The target is a Rieske domain-containing protein from Alphaproteobacteria, possibly a single domain of it.

Target sequence: MSDAWKSYRGAPAEGAILCDAHDIGEGSLKSIKFGPADFPILIVRSAGTLAAYVNACPHQYLPLDHRGDNVLSADGTVLRCTNHSAGFRVQDGIGVEGLGLNCALDAIPIVVDDDGQIRVHGASAH

Starting nanobody, numbered sequentially along the chain: QVQLQESGGGLVQAGDSLRLSCTTSGSTFRFYFMGWFRQAPGEEREFGASIHPDGGTYYADSVKGRFTISRDNAKNTVYLQMNSLKAEDTAVYYCAAVRVVRGRPHPGELYWGQGTQVTVSS

A model of the two together, with the target as the first chain:
């Protein structure tokens, strides 16, 4: 389990509410800016996965949607950086295409609470 | 350390098929994420296809449906079956390998082959 998302400036705290889960339909993604630091988060619902990542491509740390909206592949399995040719698997953020093969997105652990809100829920590893 | 050797390139006509092979040495092949990239003259190296140790396959949109990546762990070999070839597929094709550790790619473990030329005449 990686806690790399916690090392970013302005990262959300445990229990922070990110957005309403109903705002993200199947085969969709949502880019949000969290808190006063505009912490960049990408949330995706596709193929039975609801996952959140730090919205920063590992090589240049630009948002995946920096140059456009064509982030989610047509089959819903890959998140593609619009700035350069890198693709990351939706289910776990590992690089699977292009310049992303030797890297991965930083996952943010989440749950949907009883009120339908997506919250940070880190079972932090030691 | 892994070393990669591509083979199977050549001159073919549009509409033909060609199968590239990439054989690895020195390391345990079954733990490597394998990929094929290509580079036409004057262009940047472009992703073609990749195959994860768990068997998942991924393709650039330009080749999806025409190219098939596969692996044979017993032979330490990854293949690229290229069907319905077009002139724009002309490039040097490079094999790449990334060691996967605890489910994640290791940043310093990206390896490249020397490339094999594929030329598709119209």

All structures and binding outcomes here are computed predictions, and none comes from an experiment.

Problem: How does Asp54Tyr + Tyr59Ser, in the nanobody's CDR2, compare with the starting design, our first reference?

Solution: The pair is predicted to impair binding severely, leaving no reliable pose. In the reference, Asp54 forms a salt bridge with target Arg89, while Tyr59 only grazes target Arg80 and Glu97. Losing the negative charge is a plausible cause, but the two substitutions cannot be judged separately.

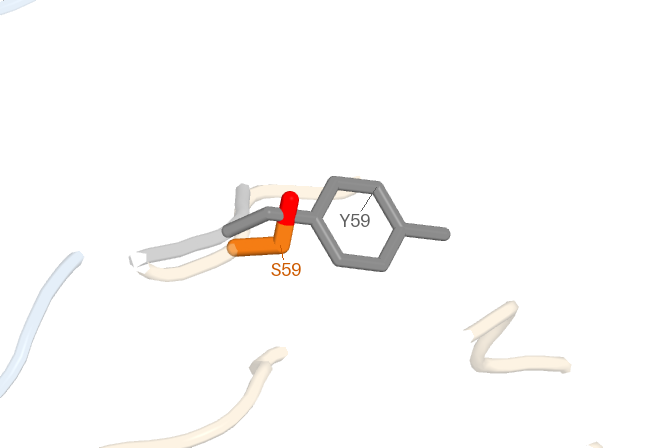
Tyr59Ser, with no target residue near enough to draw; close-ups show old side chains in gray, new ones in orange and target residues in blue. Dashes in these pictures mark polar contacts in a single prediction; the text follows the consensus of the predictions, so the two can differ.

Problem: What does Gly108Ser do in CDR3?

Solution: Predicted binding is essentially unchanged. Neither glycine nor serine keeps steady contact with the target, so the added hydroxyl appears to have no partner here. The reference stays.

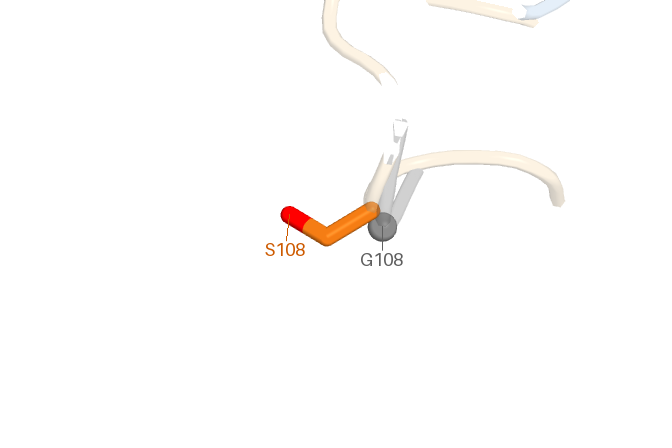
Gly108Ser, with no target residue within drawing range.

Problem: What follows from Phe33Tyr + Pro105Val, in CDR1 and CDR3?

Solution: This mutant is predicted to impair binding greatly and finds no dependable pose. In the reference, Phe33 rests on target Val96 and Leu101, and Pro105 lies against target Ile94, Leu101, Asn102 and Cys103. A hydroxyl may sit poorly on that greasy surface, or the loop may need proline's rigidity; either could be responsible.

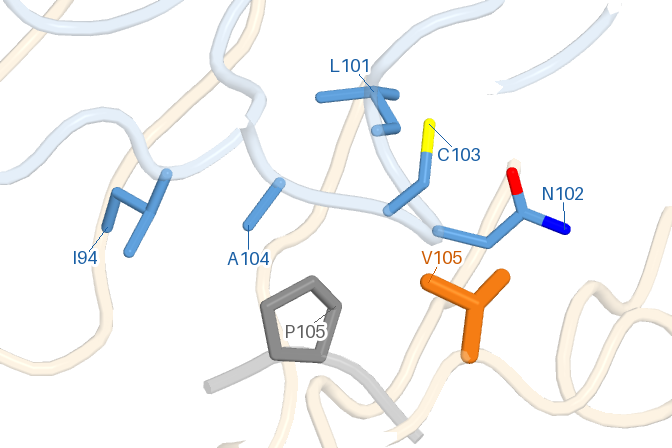
Pro105Val overlaid on the reference pose, with target Ile94, Leu101, Asn102, Cys103 and Ala104.

Problem: How does the CDR3 substitution Arg102Gly fare?

Solution: It makes little difference to predicted binding. The binder's position 102 has no lasting target contact before or after, which probably explains why its long, charged side chain is dispensable. The starting design remains the reference.

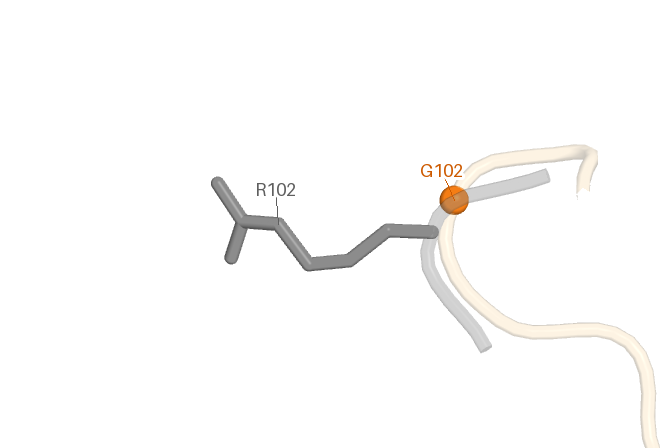
Arg102Gly, with no target residue close enough to appear.

Problem: What is the effect of Leu110Phe in CDR3?

Solution: Leu110Phe is predicted to improve binding. Leucine merely brushes target Asn102, whereas phenylalanine packs against Leu99, Leu101 and Asn102. The broad ring apparently covers hydrophobic surface that leucine cannot reach. This mutant becomes the reference.

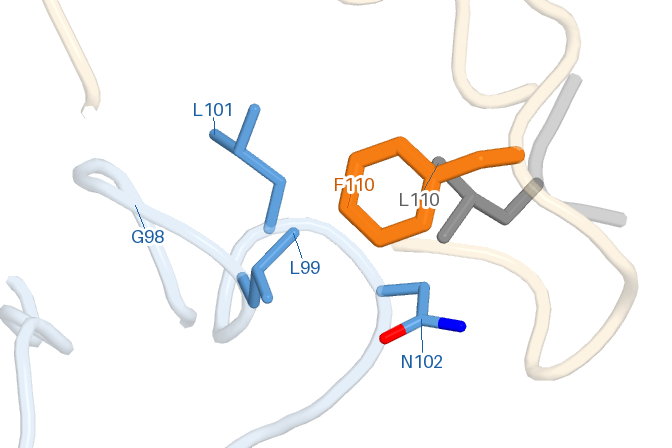
Leu110Phe beside target Gly98, Leu99, Leu101 and Asn102.

Problem: What happens with Pro107Asn + Gly108Ser in the same loop?

Solution: Together they are predicted to improve binding. Pro107 just touches target Asn102, and Asn107 has no steady contact. Gly108 by now forms a backbone hydrogen bond to Asn102; Ser108 keeps it, packs against that residue and also hydrogen-bonds to its backbone. Meanwhile, the binder's Pro105 loses contact with target Leu101.

Gly108Ser alone was neutral earlier, so the serine may help only once Phe110 or Asn107 has repositioned the loop. Removing the proline could also help in itself. Both substitutions enter the reference.

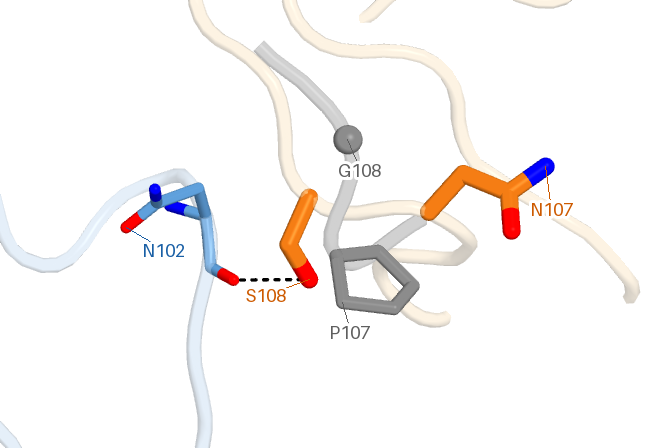
Pro107Asn + Gly108Ser next to target Asn102.

Problem: How does Ser50Arg + Phe110Leu, spanning CDR2 and CDR3, compare?

Solution: The combination is predicted to impair binding drastically, and no credible pose emerges. In the reference, Ser50 hydrogen-bonds to the backbone of target Val96 and sits against Leu101, a snug site that arginine would probably overfill. Phe110Leu also removes the ring that proved favorable, so arginine cannot take all the blame.

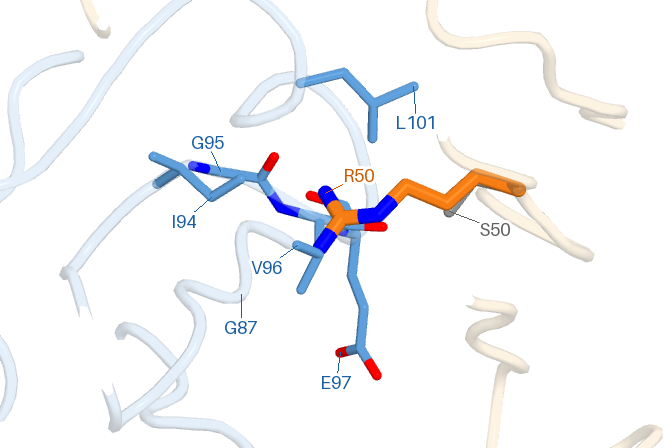
Ser50Arg overlaid on the reference pose, with target residues including Ile94, Val96, Glu97 and Leu101.

Problem: What does Phe110Thr do on its own?

Solution: It is predicted to impair binding. Threonine hydrogen-bonds to target Asn102 but gives up the ring's packing on Leu99, Leu101 and Asn102. Elsewhere, the binder's Tyr58 gains contact with target Val78. The new contacts seem a poor exchange for the lost hydrophobic cover, and Phe110 stays.

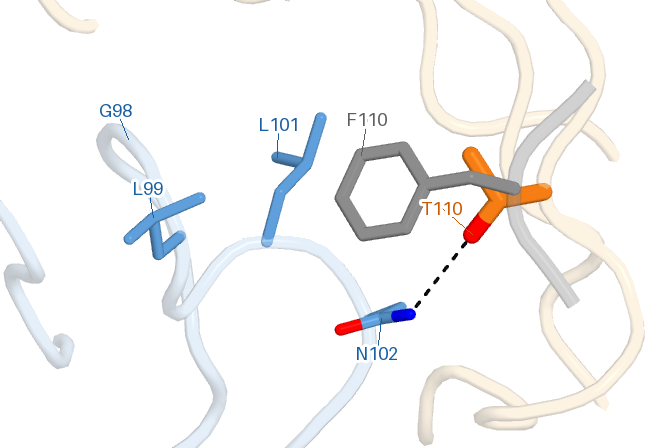
Phe110Thr facing target Gly98, Leu99, Leu101 and Asn102.

Problem: What comes of Val98Trp in CDR3?

Solution: Tryptophan here is predicted to impair binding sharply, with no trustworthy pose. The binder's Val98 fits against target Leu101 and Asn102. Both side chains are hydrophobic, so size is the likely difficulty: an indole needs much more room than valine.

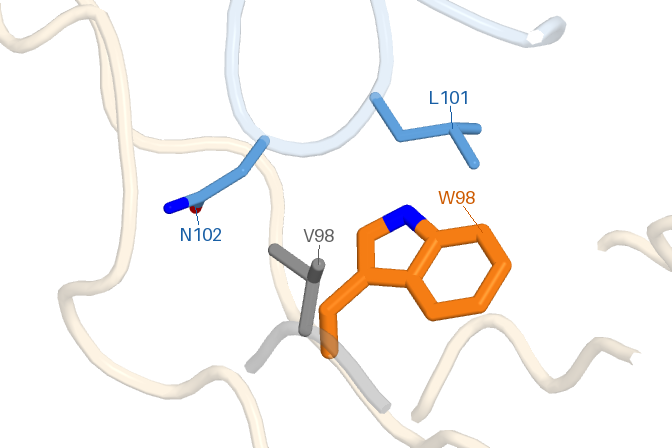
Val98Trp with target Leu101 and Asn102.

Problem: How does Tyr58Lys in CDR2 affect the design?

Solution: It is predicted to impair binding heavily, and the complex has no well-defined pose. Tyr58 lies on target Val96 and hydrogen-bonds to Arg89. Lysine removes the flat ring and would bring a positive charge near that arginine, both plausible penalties. The reference keeps its tyrosine.

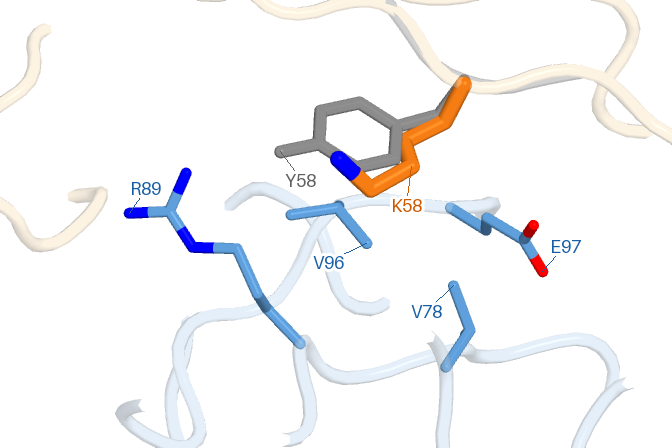
Tyr58Lys overlaid on the reference pose, with target Val78, Arg89, Val96 and Glu97.

Problem: What is the result of Ser108Thr + Phe110Leu in CDR3?

Solution: These substitutions are predicted to impair binding. Thr108 retains the backbone hydrogen bond to target Asn102 but lacks serine's other contacts with it. Leu110 only skims target Leu101 and Asn102 and no longer reaches Leu99. The earlier comparison of leucine with phenylalanine suggests that the missing ring matters, while threonine's share is unknown.

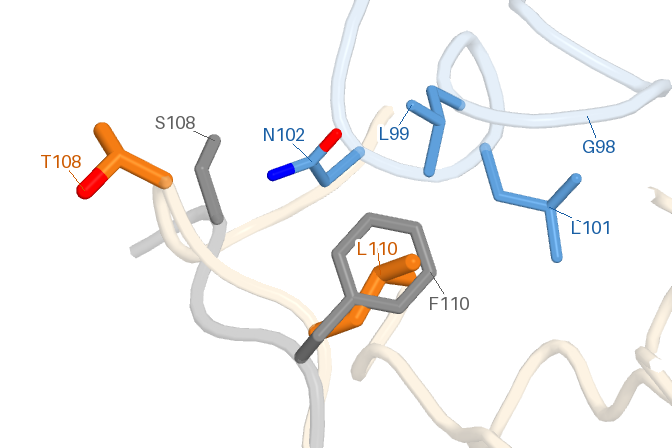
Ser108Thr + Phe110Leu near target Gly98, Leu99, Leu101 and Asn102.

Problem: What about Phe33Thr + Gly103Glu, in CDR1 and CDR3?

Solution: This pair is predicted to improve binding. Thr33 gives up phenylalanine's packing on target Val96 and Leu101, keeping only a light touch on Leu101. Gly103 just brushes target Ile94, whereas Glu103 forms a salt bridge with Arg89, though it also lies near the like-charged Asp92. The binder's Tyr58 gains packing on target Val78.

The salt bridge may outweigh the repulsion and lost packing, or a smaller residue at 33 may let the surfaces settle together. Neither substitution is tested alone, and both join the reference.

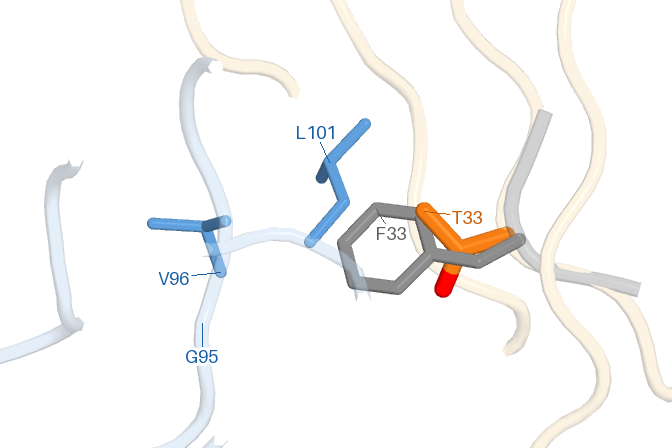
Phe33Thr beside target Gly95, Val96 and Leu101.

Problem: How does Tyr58Phe + Tyr59His in CDR2 turn out?

Solution: The mutant is predicted to impair binding markedly. Phe58 keeps tyrosine's packing on target Val78 and Val96 and adds Arg89, while His59, like Tyr59, only grazes target Arg80 and Glu97. These local contacts do not explain the result. The pose shifts, however: the binder's Arg104 loses target Ile94, and Pro105 loses Ile94 and Asn102. One or both tyrosines may help orient the nanobody, and both are retained.

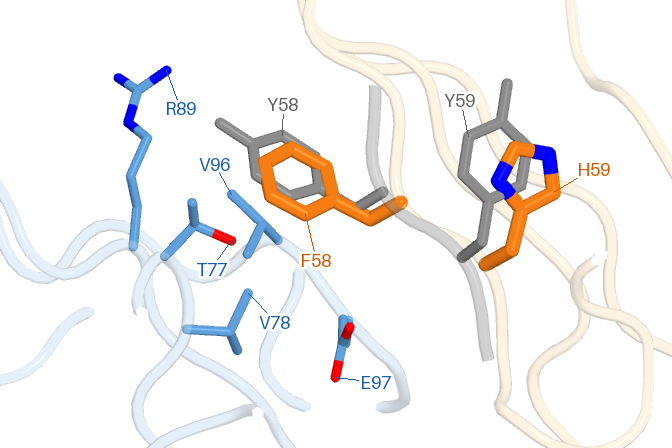
Tyr58Phe + Tyr59His with target Thr77, Val78, Arg89, Val96 and Glu97.

Problem: Where does Phe110Ile in CDR3 stand against the reference?

Solution: Isoleucine is predicted to impair binding. It packs on target Asn102 but misses Leu99 and Leu101. The binder's Tyr59 gains a backbone hydrogen bond to target Arg80, but Ser50 loses target Leu101 and Arg104 loses target Ile94. Hydrophobicity alone seems insufficient at 110 without the ring's reach.

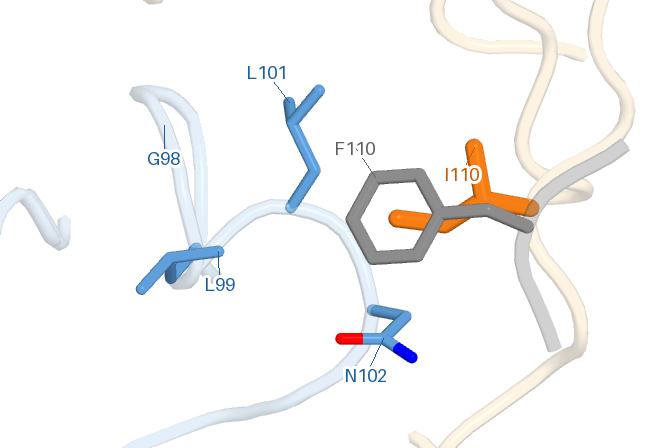
Phe110Ile alongside target Gly98, Leu99, Leu101 and Asn102.

Problem: What does Val98Leu + Phe110Asp do in CDR3?

Solution: The two are predicted to impair binding profoundly, with no convincing pose. Val98 and Phe110 both press on target Leu101 and Asn102, and Phe110 also covers Leu99. Leucine may crowd the valine's site, and aspartate would put a charge against hydrophobic side chains, but their separate effects are unresolved. The reference stands.

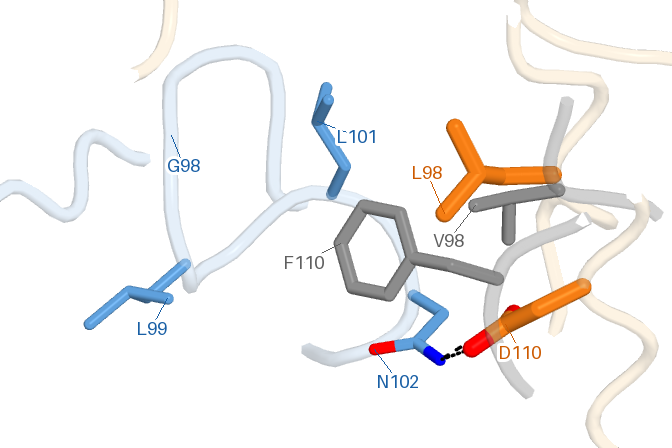
Val98Leu + Phe110Asp with target Gly98, Leu99, Leu101 and Asn102.

The best design carries Phe33Thr + Gly103Glu + Pro107Asn + Gly108Ser + Leu110Phe. It is predicted to improve binding greatly over the start, with moderate confidence in the modelled interface.

Final sequence: QVQLQESGGGLVQAGDSLRLSCTTSGSTFRFYTMGWFRQAPGEEREFGASIHPDGGTYYADSVKGRFTISRDNAKNTVYLQMNSLKAEDTAVYYCAAVRVVRERPHNSEFYWGQGTQVTVSS

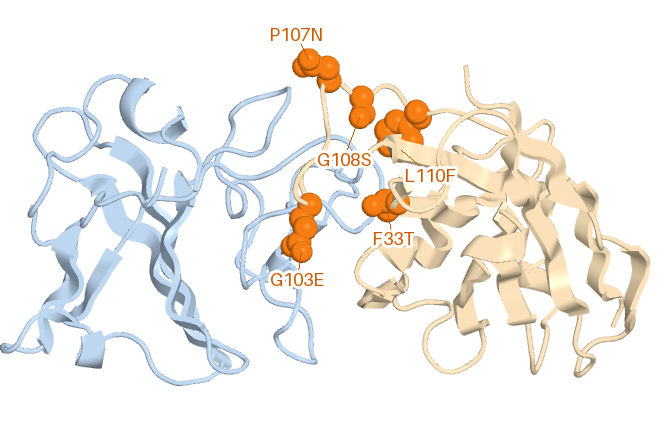
The whole final complex, with the target pale blue, the binder pale orange and side chains that differ from the start as orange spheres.

The predictions favor a binder that covers the target's loop from Ile94 to Cys103 with closely fitting side chains. The clearest preference is for phenylalanine at binder position 110, over target Leu99, Leu101 and Asn102; leucine, isoleucine and threonine all do worse. They also favor keeping compact Val98 and Ser50 against target Leu101, Tyr58 on target Val78 and Val96, and Pro105 on target Ile94, Asn102 and Cys103. Ser108 supplies a backbone hydrogen bond to target Asn102.

Around this core, the favored design pairs opposite charges: Asp54 and Glu103 with target Arg89, framework Asp61 with target Arg80, and framework Lys64 with target Asp75. Framework Phe37 and Phe47 flank target Gly98, although no framework residue is varied. The predictions argue against great bulk at binder position 98 and lysine at 58. On the weaker evidence of paired substitutions, they also discourage arginine at 50, aspartate at 110, and replacing Asp54, Tyr59 or Pro105.